The target was the condensin-2 complex subunit H2 C-terminal domain-containing protein from Araneoidea.

Target sequence, possibly a single domain: MPGLLKNSEREPFEVHVYGNRIIKYFTDNNKNMISFAEFCEGKEHWETCRYFFACLHLAASDKVGISTIKKADGTDVLLLTLLSKD

Starting antibody Fv, with heavy (HC) and light (LC) chains each numbered sequentially: VH: QVQLVQSGAEVKKPGSSVKVSCKASGYTFTDYGIHWVRQAPGQGLEWIGVIYPEEDATAYNQKFKGRATITADKSTSTAYMELSSLRSEDTAVYYCARPGSPSYYDGGNFDVWGQGTLVTVSS VL: QIQLTQSPSSLSASVGDRVTITCSASSSVINIYWYQQKPGKAPKAWIYKTSNLESGVPSRFSGSGSGTDYTLTISSLQPEDFATYYCQQALIHPFTFGGGTKVEIK

Here is the predicted structure of the unmutated complex.
């Protein structure tokens, strides 16, 4: 029974706000490398899409590194690495 | 007591394979990555790769990609590293190591090391 | 991948000397990790996150640095400090180590 919000009921998308939440997650949890799936656990699909875009934005500004590692079944784990707290 | 206990020394011929085991105890095996590091006689430390047992996910130093295979058995809390197509340059002590808290994916500060496994490759 | 260059590769020093070991990264890292290794033994975690001493590490050891340049300093060398010291980055795979600095008795 997911709480699906209409677009008009969702917070406005501000890429820098979403990016700062990702950075804050690293620092609040004293972590330097996380999976994207870990960060997005419990989030709605529309939130996950926004956070993925924010990760790309952070990577373009050299604040986060994005890499993948391979599971035995051939699928990927998307890893985020904190490169700058600013 | 957190421990990593490795299998015993091996002598191998060129072109063969070796599989080193690393049994973990004293902690929740799936909460940490297991890294493999080797050291040739008189040389420095070289990272081979890592397994993250919860997802069964691996990453390898490209130098060893295609020859190194890292696996884990959650039921026995044991990691394995297999190196194929052995050459004399692969003679080294092979270590497994676990990073310290707090993050599963962080690889800094290897707090716990296995005792090392000498693999000698000679004709 | 990030290369770590340690300097010097070896040094000879006397008990009581101040010793400084450097670790230079090929690109910016956030933190450096240091290990002490004695012959025939596995490496021991020594300094984590650049400047934090592991439990049981004497206060004569210190670590510092930022960006690409990091140091390990022993303020007054003791007989038990003769070992090889390695720096490590854990920012991105593959994780890499410096070539080591062997500290020998003069």
């Amino acid at each position: 029974m997911p709480g699906l919000l209409k677009n008009s009921e969702r917070e406005p998308f501000e890429v820098h706000v979403y990016g700062n939440r990702i950075i804050k997650y690293f620092t609040d949890n004293n972590k330097n490398m996380i999976s994207f799936a870990e960060f997005c656990e419990g989030k709605e699909h529309w939130e996950t899409c926004r956070y993925f875009f924010a990760c790309l934005h952070l990577a373009a500004s050299d604040k986060v590194g994005i890499s993948t590692i391979k599971k035995a079944d051939g699928t990927d784990v998307l890893l985020l690495t904190l490169l700058s707290k600013d | 007591q957190v421990q990593l206990v490795q299998s015993g020394a091996e002598v191998k011929k060129p072109g063969s394979s070796v599989k080193v085991s690393c049994k973990a105890s004293g902690y929740t095996f799936t909460d940490y990555g297991i890294h493999w590091v080797r050291q040739a006689p008189g040389q420095g430390l070289e990272w081979i790769g890592v397994i993250y047992p919860e997802e069964d996910a691996t990453a390898y130093n490209q130098k060893f990609k295609g020859r190194a295979t890292i696996t884990a058995d959650k039921s026995t809390s044991t990691a394995y590293m297999e190196l194929s197509s052995l050459r004399s340059e692969d003679t080294a002590v092979y270590y497994c190591a676990r990073p310290g808290s707090p993050s599963y994916y962080d690889g800094g500060n290897f707090d716990v090391w296995g005792q090392g496994t000498l693999v000698t490759v000679s004709s | 991948q990030i290369q770590l260059t340690q300097s010097p590769s070896s040094l000879s020093a006397s008990v009581g000397d101040r010793v400084t070991i450097t670790c230079s990264a090929s690109s910016s890292v956030i933190n450096i990790y240091w290990y002490q290794q004695k012959p025939g033994k596995a490496p021991k975690a020594w300094i984590y996150k650049t400047s934090n001493l592991e439990s049981g590490v004497p206060s004569r050891f210190s670590g510092s640095g930022s960006g690409t340049d990091y140091t390990l300093t022993i303020s007054s060398l003791q007989p038990e400090d003769f070992a090889t010291y390695y720096c490590q980055q854990a920012l991105i795979h593959p994780f890499t180590f410096g070539g080591g600095t062997k500290v020998e008795i003069k």

All structures and outcomes here were predicted by computation, and none was measured.

## Trial 1

The swaps were HC p.Asp56Trp + HC p.Tyr105Phe + LC p.Ile92His. Asp56 had shared a backbone hydrogen bond with target Ala72, Tyr105 had rested on target Met33, Ile34, Ser35 and Leu79, and Ile92 had grazed target Thr81. Against the parent sequence, predicted binding was far inferior. No reliable pose emerged, and no single swap could be blamed.

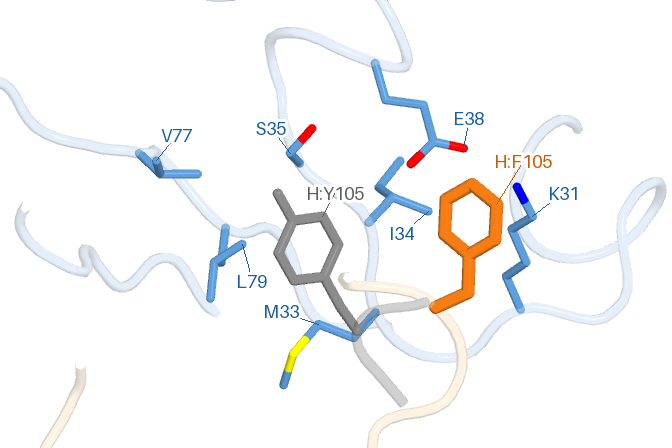
HC p.Tyr105Phe near target Met33, Ile34 and Leu79, with the old side chain gray, the new one orange and target residues blue. Each close-up shows one of several predicted models, with close polar atoms joined by dashes; the text counts only contacts that most of the models share.

## Trial 2

HC p.Pro102Glu + HC p.Ser103Tyr + LC p.His93Phe came next. Pro102 had lacked a steady partner, Ser103 had touched target Lys31, and His93 had brushed target Met33, Ile69 and Leu79. With these swaps in place, computed affinity was much lower. The complex was too uncertain to explain why.

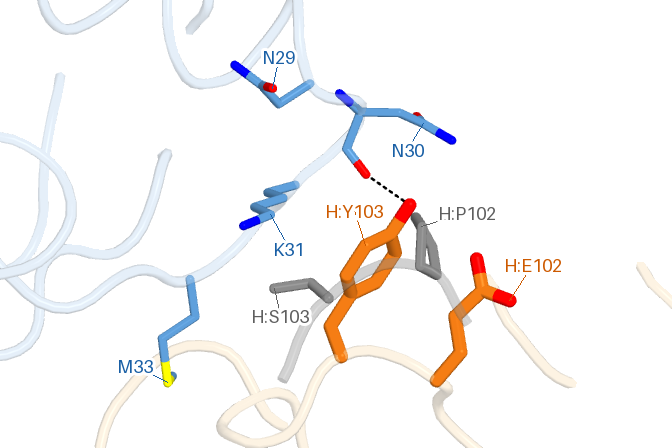
HC p.Pro102Glu + HC p.Ser103Tyr near target Asn30, Lys31 and Met33.

## Trial 3

HC p.Pro102Ser + HC p.Ser103Tyr + LC p.Ile30Gly changed the same HC pair, along with an isoleucine lying against target Leu83. The predicted verdict was sharply reduced binding. Tyr103 gained hydrogen bonds to target Met33 and Glu38, but Gly30 scarcely reached target Leu83. Hydrogen bonds from HC Asp106 to target Asn32 and LC Lys49 to target Asn30 also vanished, perhaps outweighing the gains.

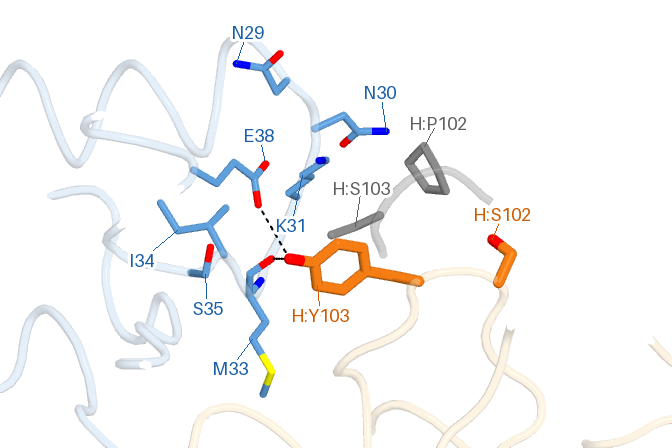
HC p.Pro102Ser + HC p.Ser103Tyr near target Lys31, Met33 and Glu38.

## Trial 4

LC p.His93Phe alone replaced the histidine skimming target Met33, Ile69 and Leu79. The predicted outcome was a large loss of affinity. No dependable pose remained, though histidine's polarity may have mattered to the loop's shape.

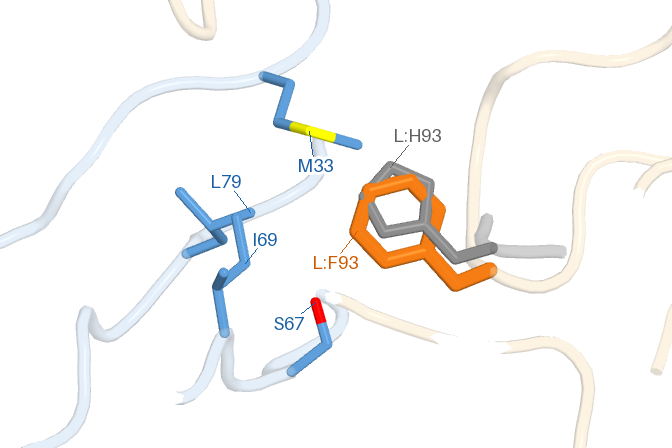
LC p.His93Phe near target Met33, Ile69 and Leu79.

## Trial 5

HC p.Glu55Tyr replaced a glutamate lying against target Lys71. The modelled effect on binding was strongly negative. The binder could not be placed reliably, possibly because a negative charge beside that lysine was gone.

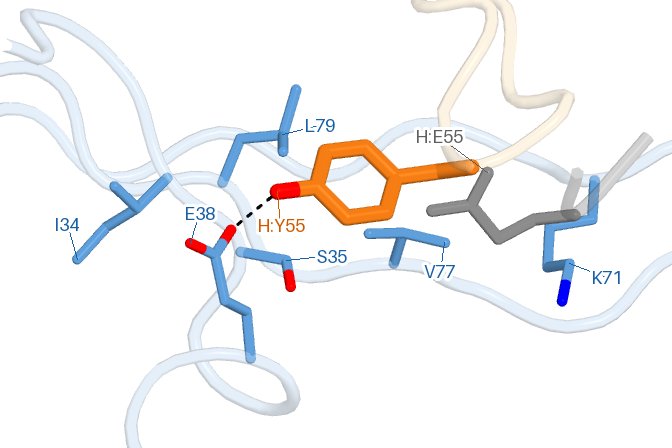
HC p.Glu55Tyr near target Lys71 and Val77.

## Trial 6

HC p.Glu55Arg reversed the charge beside target Lys71. The parent sequence was predicted to remain by far the better binder. Again no trustworthy pose formed. Both replacements removed the acid, suggesting that it mattered, and arginine may have added repulsion.

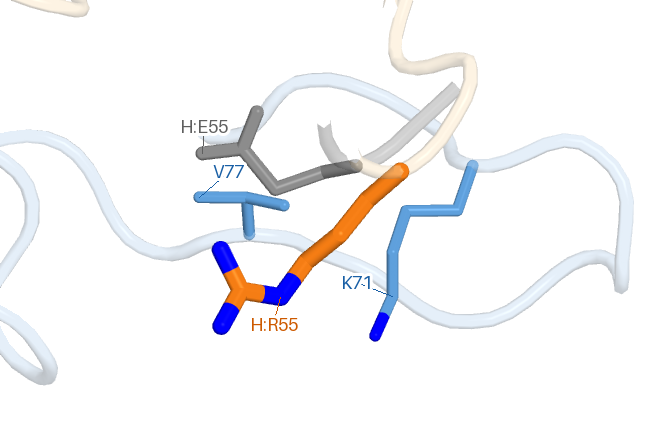
HC p.Glu55Arg near target Lys71 and Val77.

## Trial 7

HC p.Thr58Phe changed a residue whose backbone hydrogen-bonded to that of target Lys70. Compared with the parent sequence, modelled binding was superior. Phe58 kept the bond and lay against target Lys70 and Lys71, probably covering their hydrocarbon stems with its ring. HC Ala57 lost target Lys71, while HC Asp106 gained target Lys31. The swap was carried forward.

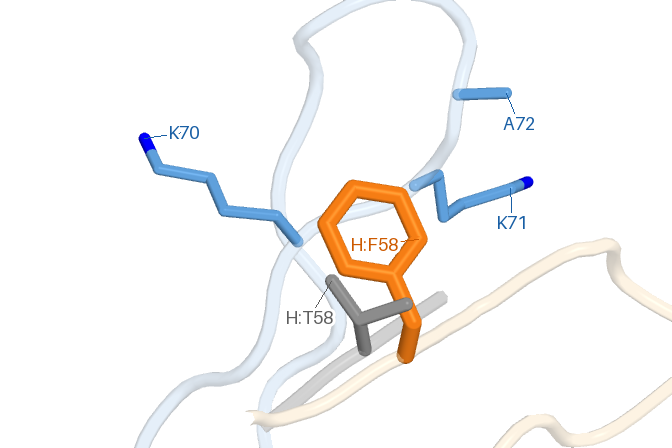
HC p.Thr58Phe near target Lys70, Lys71 and Ala72.

## Trial 8

This trial combined HC p.Phe58Asp + HC p.Asp106Asn + LC p.Ile30Glu. Phe58 had covered target Lys70 and Lys71, Asp106 had hydrogen-bonded to the target backbone at Asn32 and Met33, and Ile30 had touched target Leu83. Once these swaps were in, expected affinity was far lower. No credible pose emerged, but putting charges at two nonpolar contacts was a plausible cost.

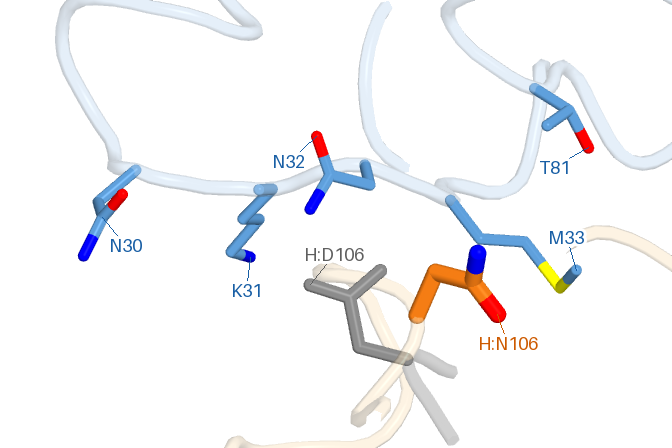
HC p.Asp106Asn, laid onto the parent sequence's pose, near target Lys31, Asn32 and Met33.

## Trial 9

HC p.Phe58Thr + HC p.Gly100Ser + LC p.Ile32Leu removed the ring from target Lys70 and Lys71 and changed two residues without steady target contacts. The computed verdict was reduced binding. Thr58 kept only the backbone bond, and HC Ala57 regained target Lys71. Undoing trial 7 probably contributed to the decline.

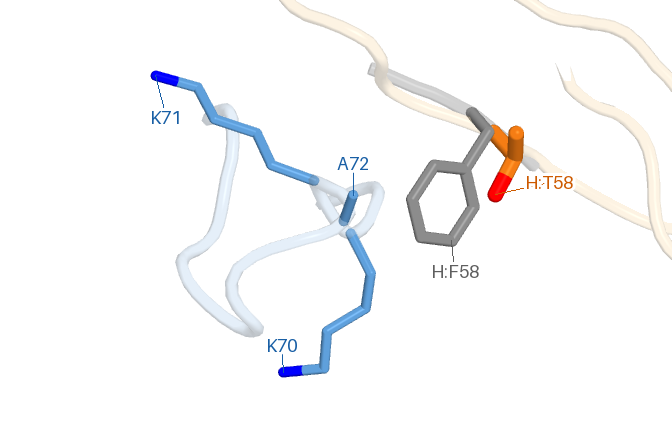
HC p.Phe58Thr near target Lys70, Lys71 and Ala72.

## Trial 10

LC p.Ile30Leu reshaped the side chain touching target Leu83. The prediction was essentially no change in affinity. Leu30 only grazed target Asn32, Leu82 and Leu83, so a similar hydrophobic residue apparently sufficed even with a looser fit.

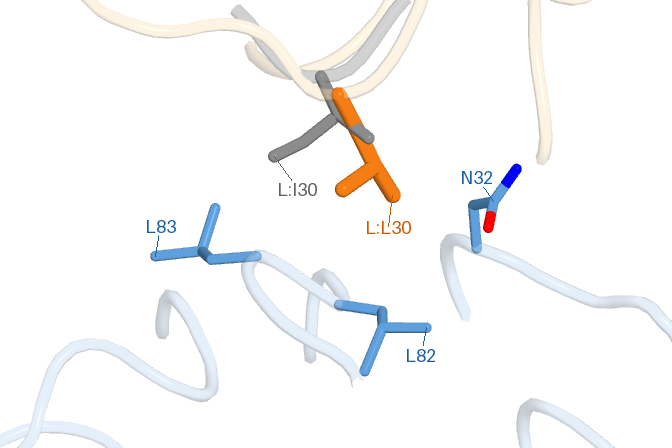
LC p.Ile30Leu near target Asn32, Leu82 and Leu83.

## Trial 11

HC p.Tyr105Arg replaced the ring resting on target Met33, Ile34, Ser35 and Leu79. Its predicted effect on binding was severely negative. There was no reliable pose, and a flexible, charged side chain probably suited this largely nonpolar patch poorly.

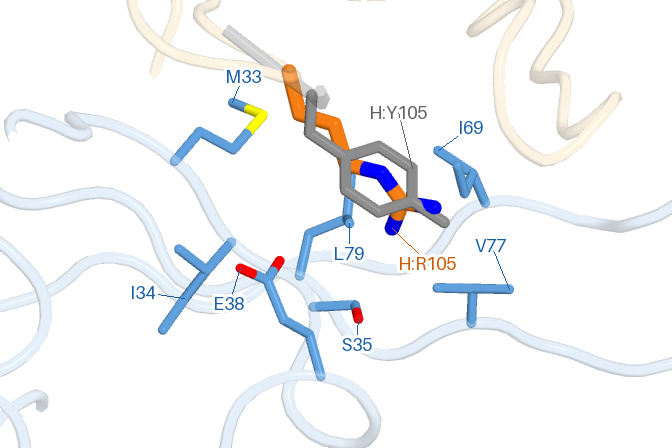
HC p.Tyr105Arg near target Met33, Ile34 and Leu79.

## Trial 12

LC p.Asn31Asp added a charge at a position with no steady target contact. The variant was predicted to outperform the parent sequence. Asp31 formed a hydrogen bond with target Asn32 and a salt bridge with target Lys85, the likely source of the gain. LC Ile30 traded target Leu83 for Ser84 and Lys85, and HC Tyr105 reached target Val77. The swap was kept.

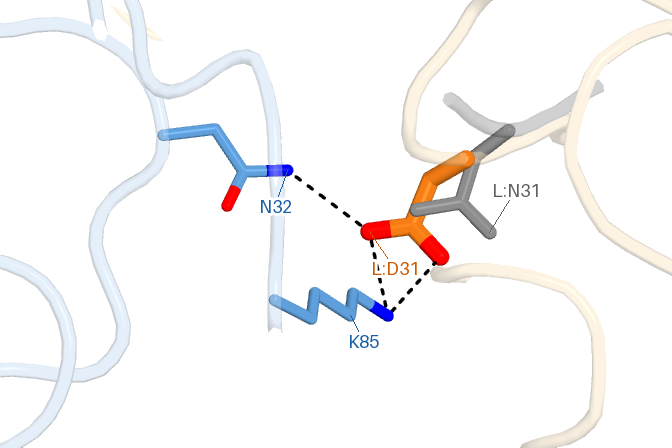
LC p.Asn31Asp near target Asn32 and Lys85.

## Trial 13

LC p.Ile30Leu recurred, with Ile30 now contacting target Asn32, Leu82, Ser84 and Lys85. Set against the new parent sequence, computed binding was about the same. Leu30 kept those partners, suggesting that the two isomers were nearly interchangeable here. The swap was not adopted.

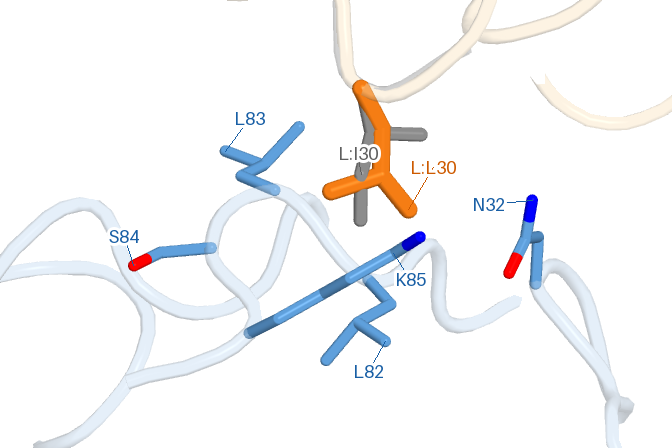
LC p.Ile30Leu near target Asn32, Leu82, Ser84 and Lys85.

## Trial 14

LC p.Leu91Glu replaced a leucine nestled against target Thr81 and Leu83. With glutamate there, predicted affinity was much lower. Glu91 gained a backbone hydrogen bond to target Thr81 but lost target Leu83, and HC Phe58 lost target Lys71 and Ala72. A charge at this packing site probably unsettled the wider interface.

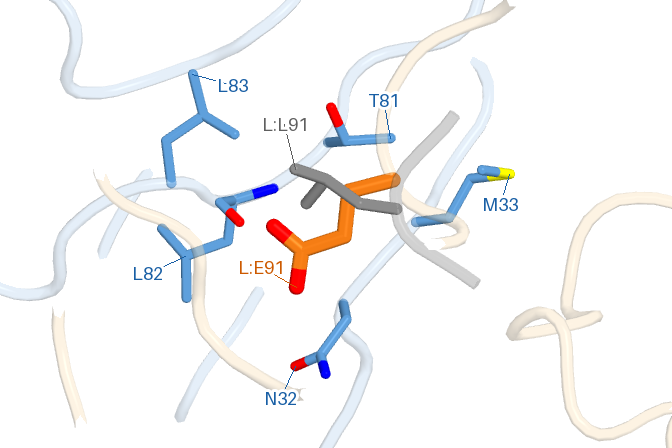
LC p.Leu91Glu near target Thr81 and Leu83.

## Trial 15

The swaps were HC p.Phe58Ala + LC p.Asp31Ser + LC p.His93Phe. Phe58 had covered target Lys70 through Ala72, Asp31 had engaged target Asn32 and Lys85, and His93 had brushed target Met33, Ile69 and Leu79. The modelled verdict was greatly reduced binding. Phe93 pressed closer to those neighbors, but Ala58 retained only its backbone bond and Ser31 had no steady partner. Both earlier gains seemed undone, and trial 4 suggested that Phe93 might also have hurt.

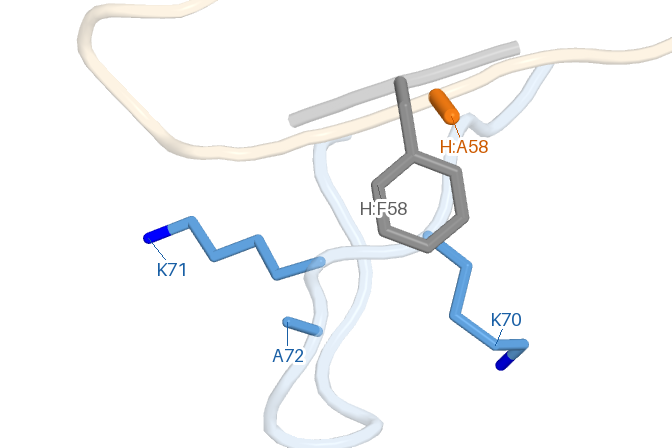
HC p.Phe58Ala near target Lys70, Lys71 and Ala72.

## Trial 16

LC p.Ile30Val + LC p.Asp31Glu + LC p.Phe95Leu altered the pair facing target Asn32 and Lys85, plus a ring touching target Met33. The predicted outcome was a loss of affinity. The pose shifted, Val30 lost target Ser84 and Lys85, and Leu95 lost target Met33. Glu31 kept the hydrogen bond without the salt bridge, hinting that length mattered alongside charge, although no swap was isolated.

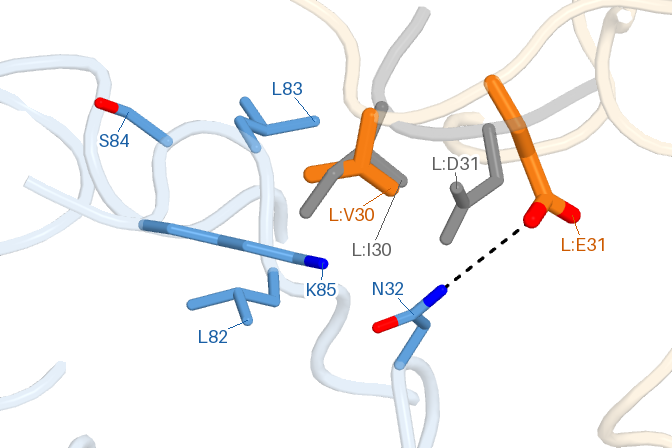
LC p.Ile30Val + LC p.Asp31Glu near target Asn32, Leu83 and Lys85.

## Trial 17

This trial joined HC p.Tyr104Lys + HC p.Tyr105Trp + LC p.Ile30Leu. Tyr104 had lacked a steady partner, Tyr105 had covered target Met33 through Ser35, Val77 and Leu79, and Ile30 had touched target Asn32, Leu82, Ser84 and Lys85. The computed effect on binding was positive. Trp105 added target Ile69 and Leu30 added target Leu83, while Lys104 made no steady contact. HC Pro102 reached target Lys31, though HC Glu55 left target Lys71 and LC Phe95 left target Met33.

Since Leu30 alone had been neutral, the broader tryptophan ring was a plausible contributor, but its effect could not be separated from the others. All three swaps were kept.

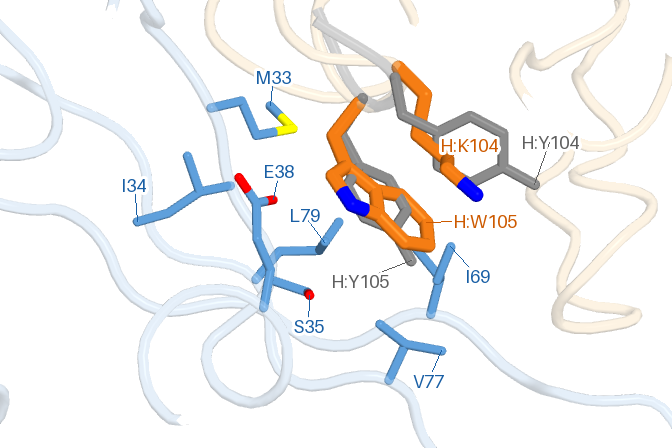
HC p.Tyr104Lys + HC p.Tyr105Trp near target Met33, Ile69, Val77 and Leu79.

## Trial 18

HC p.Ala59Tyr + HC p.Pro102Asn + LC p.Lys49Thr changed residues contacting target Ile69, Lys31 and Asn30, respectively. The parent sequence was expected to remain the better binder. Tyr59 still touched target Ile69, but Asn102 only skimmed target Lys31. Thr49, probably too short, lost the hydrogen bonds to target Asn30, which may explain part of the decline.

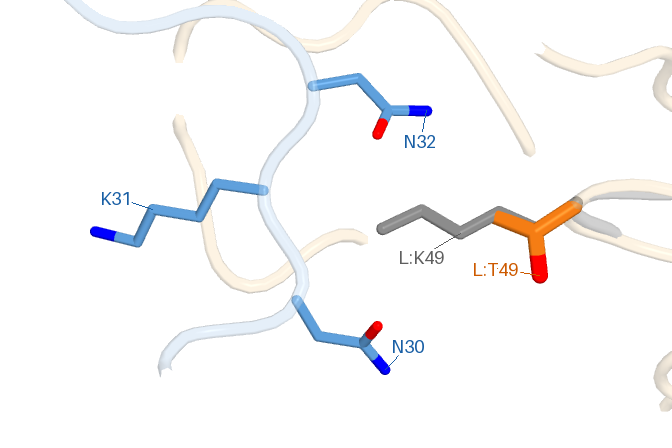
LC p.Lys49Thr near target Asn30, Lys31 and Asn32.

## Resulting design

The best design came from trial 17 and was predicted to bind far better than the start. It carried HC p.Thr58Phe + HC p.Tyr104Lys + HC p.Tyr105Trp + LC p.Ile30Leu + LC p.Asn31Asp.

Final sequence: VH: QVQLVQSGAEVKKPGSSVKVSCKASGYTFTDYGIHWVRQAPGQGLEWIGVIYPEEDAFAYNQKFKGRATITADKSTSTAYMELSSLRSEDTAVYYCARPGSPSKWDGGNFDVWGQGTLVTVSS VL: QIQLTQSPSSLSASVGDRVTITCSASSSVLDIYWYQQKPGKAPKAWIYKTSNLESGVPSRFSGSGSGTDYTLTISSLQPEDFATYYCQQALIHPFTFGGGTKVEIK

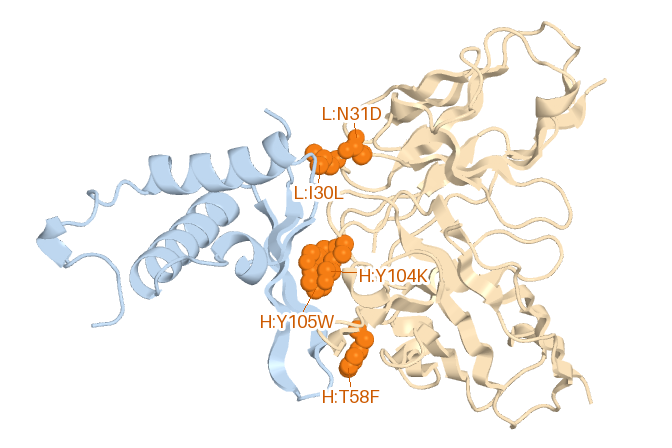
The final complex, with the target pale blue, the binder pale orange and side chains that differ from the start as orange spheres.

The predictions favored a large aromatic at HC 105 on the target's nonpolar patch of Met33, Ile69, Val77 and Leu79, and phenylalanine at HC 58 across target Lys70 through Ala72. Aliphatic side chains suited the target stretch from Thr81 to Lys85: leucine at LC 91, and leucine or isoleucine at LC 30.

Polar contacts surrounded this packing. The favored design paired LC Asp31 with target Asn32 and Lys85, LC Lys49 with target Asn30, and HC Asp106 with the target backbone at Asn32 and Met33. Backbone hydrogen bonds joined HC 56 and 58 to target Ala72 and Lys70.

The predictions disfavored arginine at HC 105, glutamate at LC 91, phenylalanine at LC 93, and tyrosine or arginine in place of HC Glu55. Combinations that shrank HC Phe58 or replaced LC Asp31 or LC Lys49 also fared worse. Overall, they favored extending aromatic packing and adding a short acid near target Lys85 while preserving the existing hydrogen bonds.